The target is a response regulatory domain-containing protein from Alphaproteobacteria, and the sequence used here may represent a single domain of it.

Target sequence: MPLSGKRILVVEDEPIIAFALEDMLLEDGADVVAVGSLEEGLDQAEAGVFDFAILDINLHGEKSYPIAFRLGSKGVRFVFASGYGDAEHPEELAHVTTLTKPYVLADIRNIAVGG

The starting binder is a helical minibinder of 75 residues: SYAERVLEEAERLNYDALKAFLEGDYEESVRIFEEIYRKLEAALARNRGDEELAAHLRRQLRVNRFYIDYVRGKL

In silico complex, binder last:
Amino acid sequence: MPLSGKRILVVEDEPIIAFALEDMLLEDGADVVAVGSLEEGLDQAEAGVFDFAILDINLHGEKSYPIAFRLGSKGVRFVFASGYGDAEHPEELAHVTTLTKPYVLADIRNIAVGG
Amino acid sequence: SYAERVLEEAERLNYDALKAFLEGDYEESVRIFEEIYRKLEAALARNRGDEELAAHLRRQLRVNRFYIDYVRGKL
């Protein structure tokens, strides 16, 4: 399985989208931790060990950038996921790949494996 | 095989249904998820004793049941 042995953090506040992404990743053999809020995402970024993360930019009206900075400080690769109308990132995160929701499995698989 | 073709089509249709959901078109979203569900049912009914494929189809049916129920809750 292409993601076997990978531990992936998913931070996504829309349950149907989180479920769809988790299902895709689990089918490829990943170990997935999915959370739906900024607070939960920060808790996971602090305490967890991850190979890769997928971060919704907006979490109940709050930006996920604090999670991104924490993961970056730990050397964890991540991408942003955006809905329509999301704003430009802070300069420090301008280089981070941003995917448009809903997720295409091939794109996620390629990014998660290619690290 | 027929089931593999249906599963590939379901991937594409799931994308379309989720996109419709994100755009707020819940009626279109559920219509597409229901189409997927019917196709998965037909594929399972035609499955000739392939236990692993049957298990995969049943899992996808449960997944799509969740999608249908969730999106209908928004209507």

The site consists of a target helix and its neighbouring loops. The helix presents a hydrophobic patch of Pro15, Ile16, Ile17, Phe19 and Ala20, with Glu14 just before it and Asp23, Met24 and Glu27 further along. Beside it runs a loop from Lys101 to Val104. The binder's first helix spans this loop and the start of the patch, its second reaches target Ile16, and its third lies along the target helix.

All structures and binding outcomes described here are computed, and none has been measured. Each design is compared with its parent, the best design up to that point.

The first design, N14Q/Y67K, gives a large predicted improvement in binding and becomes the parent. In the binder's first helix, Asn14 has no lasting contact, whereas the longer Gln14 just reaches target Ala20 and Met24. In the third helix, Tyr67 lies against target Ile16, Phe19 and Ala20, and Lys67 keeps the first two, presumably through the hydrocarbon part of its side chain. Binder Phe66 also loses its contact with target Ile16. A slimmer, more flexible residue at 67 may let the helices settle better, but the gain cannot be assigned to either change alone.

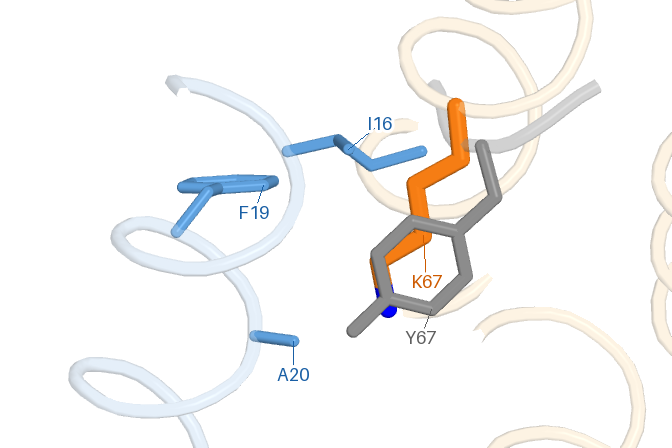
Y67K beside target Ile16, Phe19 and Ala20, with the old side chain in gray, the new one in orange and the target's residues in blue. Only one of the repeated predictions is pictured each time, with dashes for its possible hydrogen bonds; the text goes by what most predictions agree on, which may be fewer bonds.

Once V30L is introduced, binding is expected to increase relative to the parent, and the change is carried forward. Position 30 lies in the binder's second helix, where neither valine nor leucine makes a persistent contact with the target. The contacts therefore do not explain the gain, although the larger side chain may improve packing within the binder.

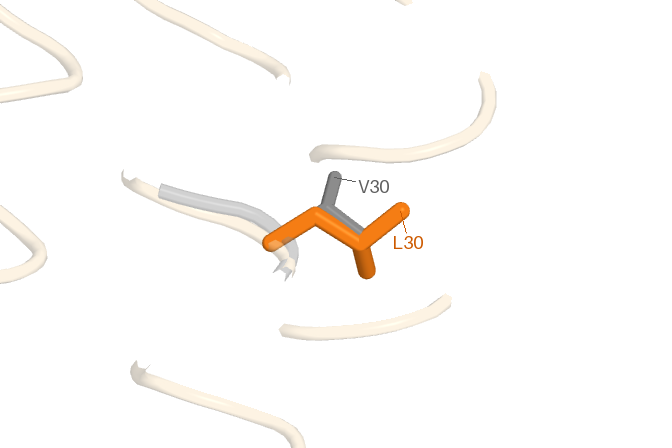
V30L, with no target residue near enough to be drawn.

What F21H/F66L does to predicted binding is weaken it greatly. In the first helix, His21 still rests against target Glu14 and Ile16, as Phe21 does, but offers a smaller and more polar ring. In the third, Leu66 fails to hold the contact that Phe66 makes with target Phe19. Either change could leave the hydrophobic patch less well covered, and neither is kept.

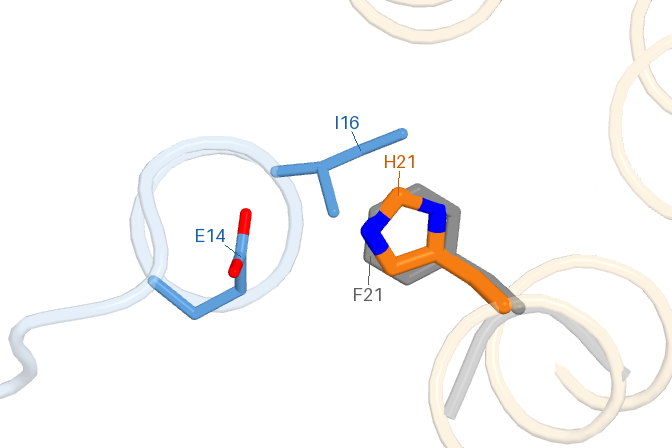
F21H beside target Glu14 and Ile16.

For Y15F/L22E, the prediction is much poorer binding, and the parent stands. In the parent's first helix, Tyr15 lies against target Pro102 and Val104, and Leu22 against target Ile17, Lys101 and Pro102. The new design cannot be placed reliably on the target, so its contacts are unknown. A carboxylate at 22 is plausibly costly in this largely nonpolar setting, even with a lysine nearby, though losing the tyrosine hydroxyl may also matter.

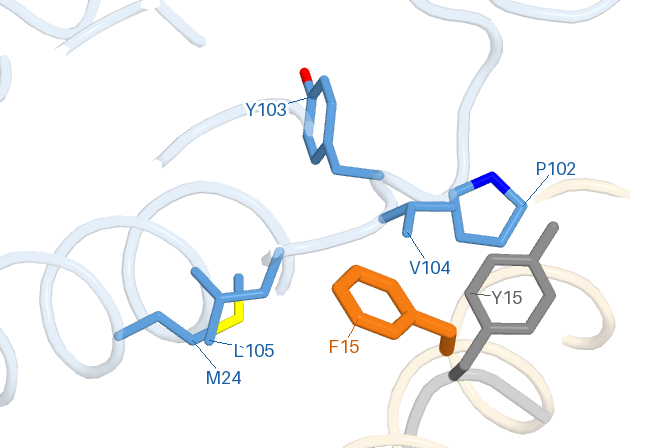
Y15F with target Met24, Pro102, Tyr103, Val104 and Leu105.

With F21H/E23N, binding is expected to decrease relative to the parent, which is retained. His21 again preserves the contacts of Phe21 with target Glu14 and Ile16, while Asn23 gives up the glancing contact between binder Glu23 and target Tyr84. The histidine is a likely contributor, since it also appears in F21H/F66L. The larger loss there hints that F66L carries a cost of its own.

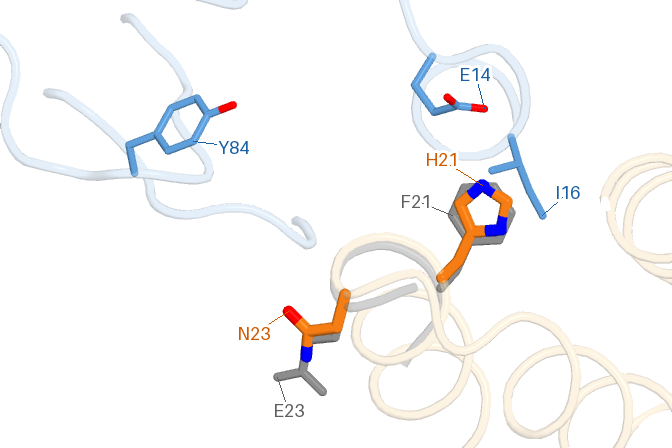
F21H/E23N with target Glu14, Ile16 and Tyr84.

The modelled effect of Y15I/F33Y is to weaken binding severely, and no dependable bound arrangement emerges. Isoleucine removes the ring that binder Tyr15 sets against target Pro102 and Val104. In the second helix, tyrosine adds a hydroxyl to Phe33, which meets target Ile16 in the parent. Lost cover over the loop or a buried polar group could each account for the result, and both changes are dropped.

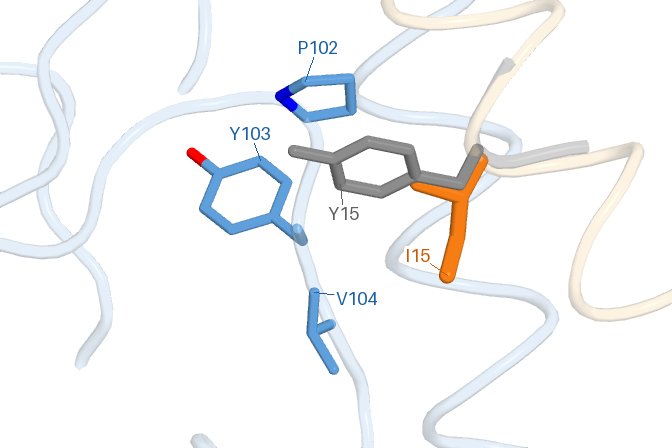
Y15I, laid onto the parent's pose, with target Pro102, Tyr103 and Val104.

The verdict on L22V/V63L is much poorer predicted binding, so the parent is unchanged. The shorter Val22 only grazes target Ile17, Lys101 and Pro102, all of which Leu22 contacts closely. In the third helix, Val63 sits against target Phe19 and Asp23, whereas Leu63 merely brushes Asp23. The salt bridge from binder Arg59 to target Glu27 also disappears, as does the contact of binder Lys67 with target Phe19. Both changes preserve hydrophobicity, which suggests that size and shape matter too.

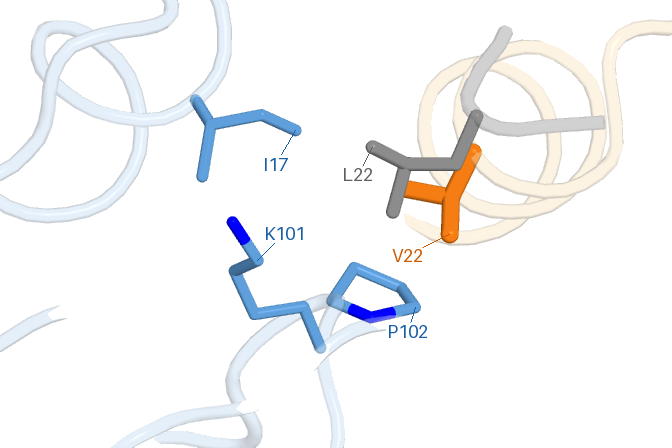
L22V with target Ile17, Lys101 and Pro102.

Once F33A/K67M is made, binding is expected to fall far below that of the parent, and the design is set aside. Its position on the target is uncertain. Alanine removes the ring that binder Phe33 presents to target Ile16, probably leaving a cavity. Methionine could in principle follow Lys67 across target Ile16, Phe19 and, in this model of the parent, Ala20. F33A is thus the likelier cause, though the pair does not isolate it.

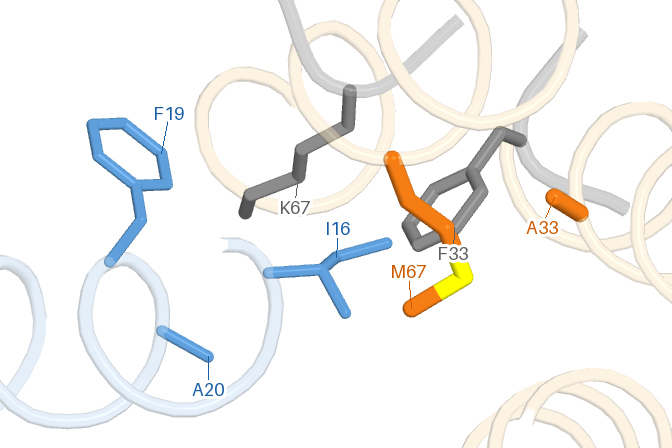
F33A/K67M with target Ile16, Phe19 and Ala20.

What Y70L does on its own is weaken predicted binding sharply, so the tyrosine stays. From the third helix, Tyr70 hydrogen bonds to target Glu14 and lies against Glu14, Pro15 and Ile16. With leucine, no reliable complex is predicted. Tyrosine appears suited to this border between charged and nonpolar surface because it supplies both a hydroxyl and a broad ring, and leucine has neither.

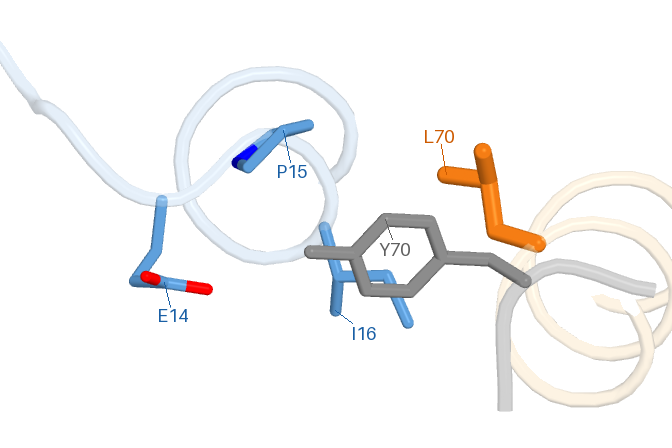
Y70L with target Glu14, Pro15 and Ile16.

For F33I, the computed result is much poorer binding, and the change is not kept. Binder Phe33 contacts target Ile16, but the isoleucine design has no well-defined placement. Hydrophobicity alone seems insufficient here. The shorter, branched side chain may fail to reach Ile16 or may disturb the packing of the binder's own helices.

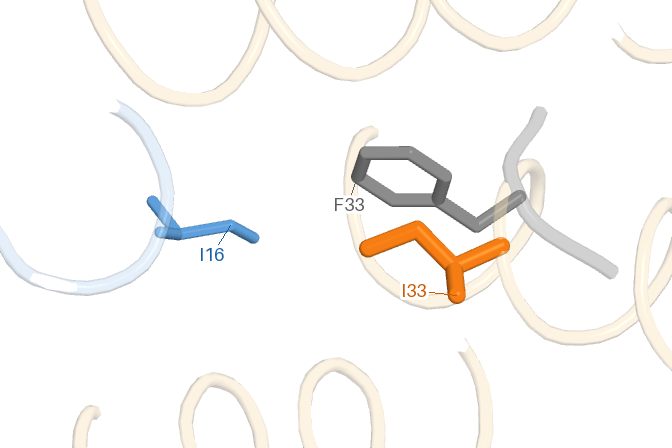
F33I beside target Ile16.

With H56Y/Q60R, binding is expected to increase, and this design becomes the parent. Both positions lie in the third helix, opposite the acidic end of the target helix. His56 only skims target Glu27, whereas Tyr56 rests against it and forms a hydrogen bond. Gln60 hydrogen bonds to the same glutamate, whereas Arg60 forms salt bridges with both target Asp23 and Glu27. Longer reach and complementary charge plausibly explain the gain, although the share due to each change is unknown.

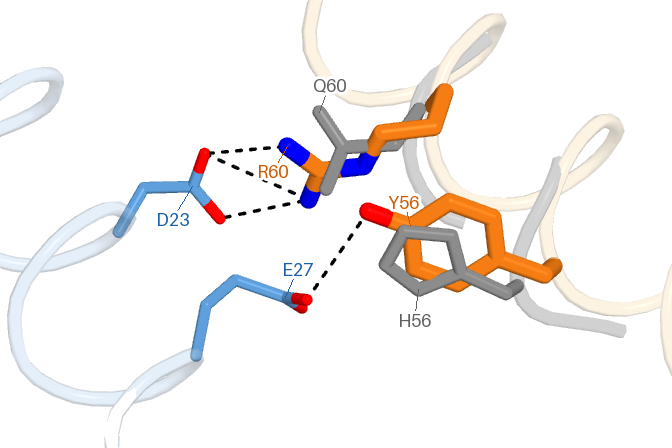
H56Y/Q60R with target Asp23 and Glu27.

The effect of F66W is to weaken modelled binding greatly, leaving the new parent in place. Binder Phe66 meets target Phe19, one aromatic ring against another, while the tryptophan design cannot be positioned with confidence. The larger indole may not fit. Since the smaller leucine loses this contact in F21H/F66L, the position seems to suit a ring of about phenylalanine's size.

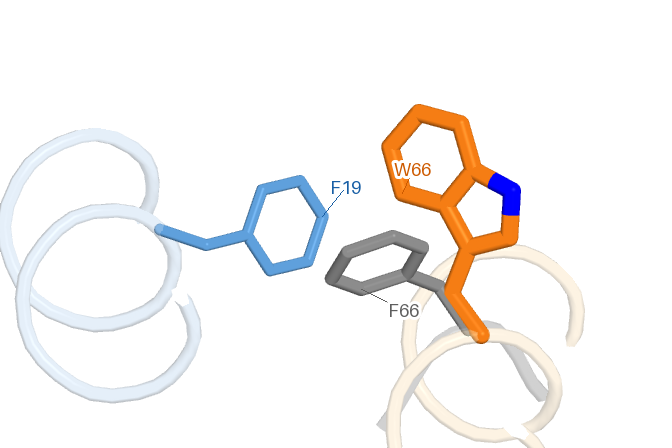
F66W, laid onto the parent's pose, beside target Phe19.

For K67L, the prediction is that binding is essentially unaffected, and lysine is retained. Leu67 contacts target Ile16 and Phe19 just as Lys67 does. Elsewhere, binder Val63 gains a contact with target Asp23, and binder Tyr70 loses its packing against target Glu14. The tolerance of leucine suggests that lysine contributes here through its aliphatic chain more than its charge.

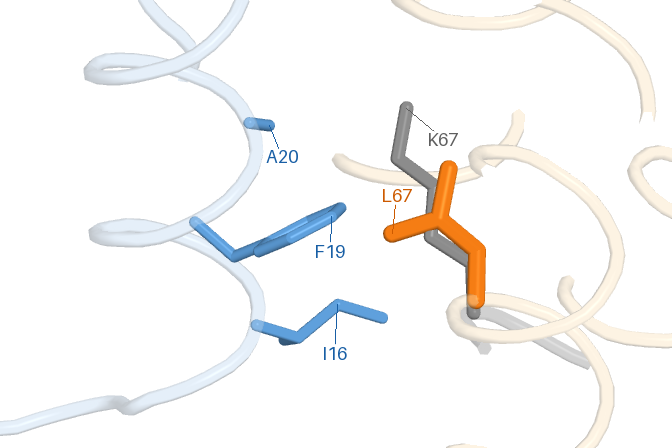
K67L with target Ile16, Phe19 and Ala20.

Once Y15H/V63A is introduced, binding is expected to decrease steeply, and neither change is carried forward. Histidine offers a smaller, more polar ring than binder Tyr15 to target Pro102 and Val104, and alanine shortens the side chain with which binder Val63 reaches target Phe19. Loss of nonpolar surface at two separate points is a reasonable explanation, but there is no trustworthy model of the complex to confirm it.

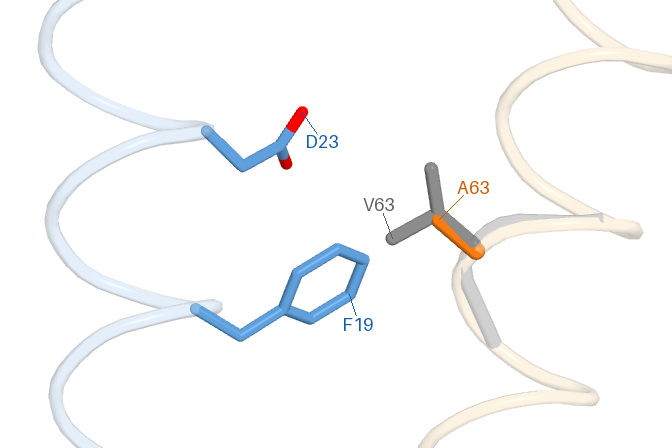
V63A, laid onto the parent's pose, with target Phe19 and Asp23.

What F21H/V63M does to predicted binding is weaken it greatly, and the parent stands. His21 once more keeps the contacts with target Glu14 and Ile16, while Met63, despite its length, loses the hold that Val63 has on target Phe19. Leucine, alanine and methionine at 63 all occur in much poorer designs. This is consistent with a preference for compact valine, although each comes with a second change.

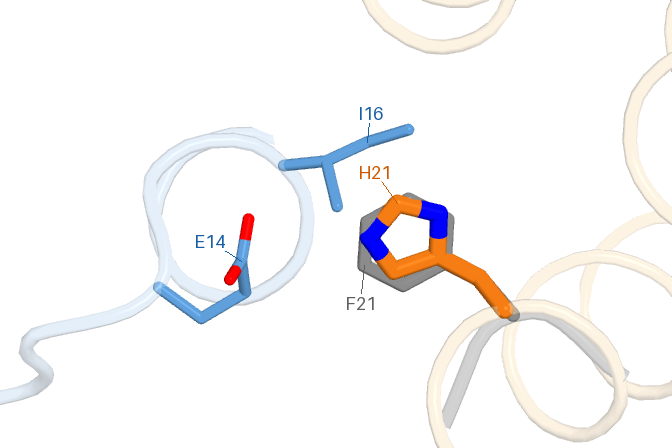
F21H with target Glu14 and Ile16.

The outcome for F21E is much poorer computed binding, so phenylalanine remains. Binder Phe21 lies against target Glu14 and Ile16, and the glutamate design finds no convincing placement. A carboxylate here would probably repel Glu14 while leaving Ile16 exposed. Together with the histidine designs, this points to a need for a large nonpolar side chain at 21.

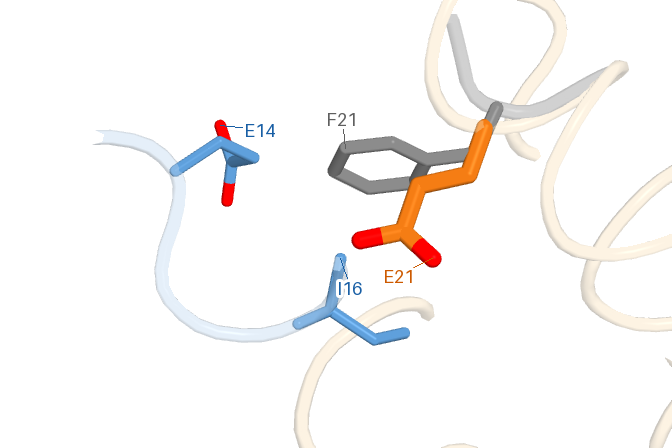
F21E, laid onto the parent's pose, with target Glu14 and Ile16.

With K74R, binding is expected to stay about level with the parent, and the change is not adopted. Near the end of the third helix, Lys74 has no stable contact, whereas Arg74 forms a salt bridge with target Glu14. The new contact brings no clear benefit, perhaps because an ion pair at the rim only just repays the cost of displacing water and ordering a flexible side chain.

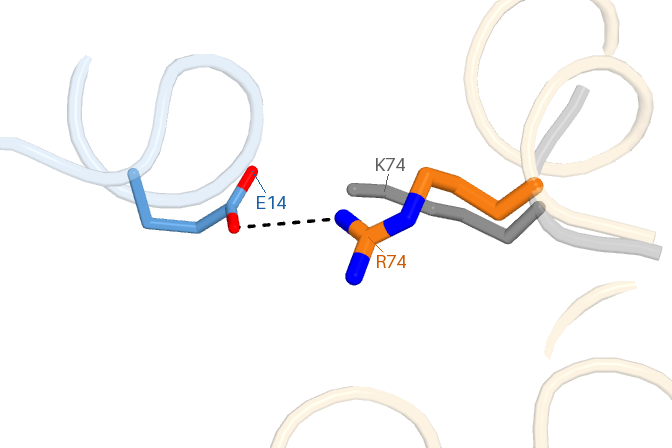
K74R beside target Glu14.

The best design overall therefore carries N14Q/V30L/H56Y/Q60R/Y67K. It is predicted to bind far better than the starting binder, and its interface is modelled with confidence.

Final sequence: SYAERVLEEAERLQYDALKAFLEGDYEESLRIFEEIYRKLEAALARNRGDEELAAYLRRRLRVNRFKIDYVRGKL

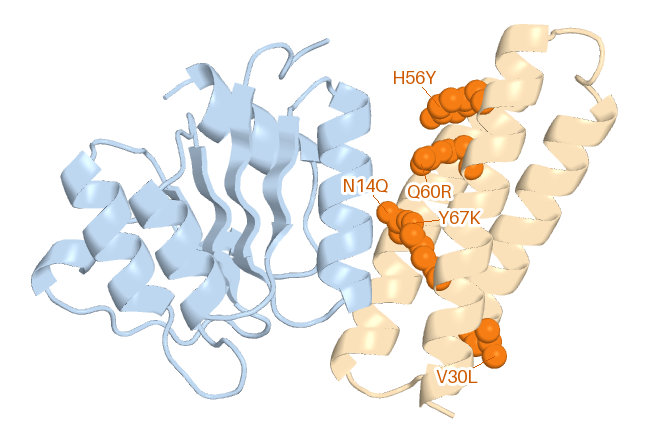
The whole final complex, with the target in pale blue, the binder in pale orange and the side chains that differ from the start as orange spheres.

Against this target, the predictions favor a closely fitted hydrophobic centre. Binder Phe21, Phe33 and Tyr70 surround target Ile16, with Tyr70 also hydrogen bonding to target Glu14, while binder Phe66 meets target Phe19. Single changes support keeping each of these aromatic residues. Paired changes suggest, less directly, keeping binder Tyr15 and Leu22 against the target's Pro102 loop and a compact Val63 against target Phe19. Binder Leu18 and Lys19 also contact that loop but are untested, and position 67 accepts the aliphatic chain of either lysine or leucine.

Around this centre, the predictions favor a hydrogen bond donor and positive charge opposite target Asp23 and Glu27, as supplied by binder Tyr56, Arg59 and Arg60, along with leucine at 30, away from the interface. They disfavor shrinking the central aromatic residues, enlarging Phe66, or placing polar or acidic side chains at 21 and probably 22. An extra salt bridge at the rim does not necessarily improve predicted binding.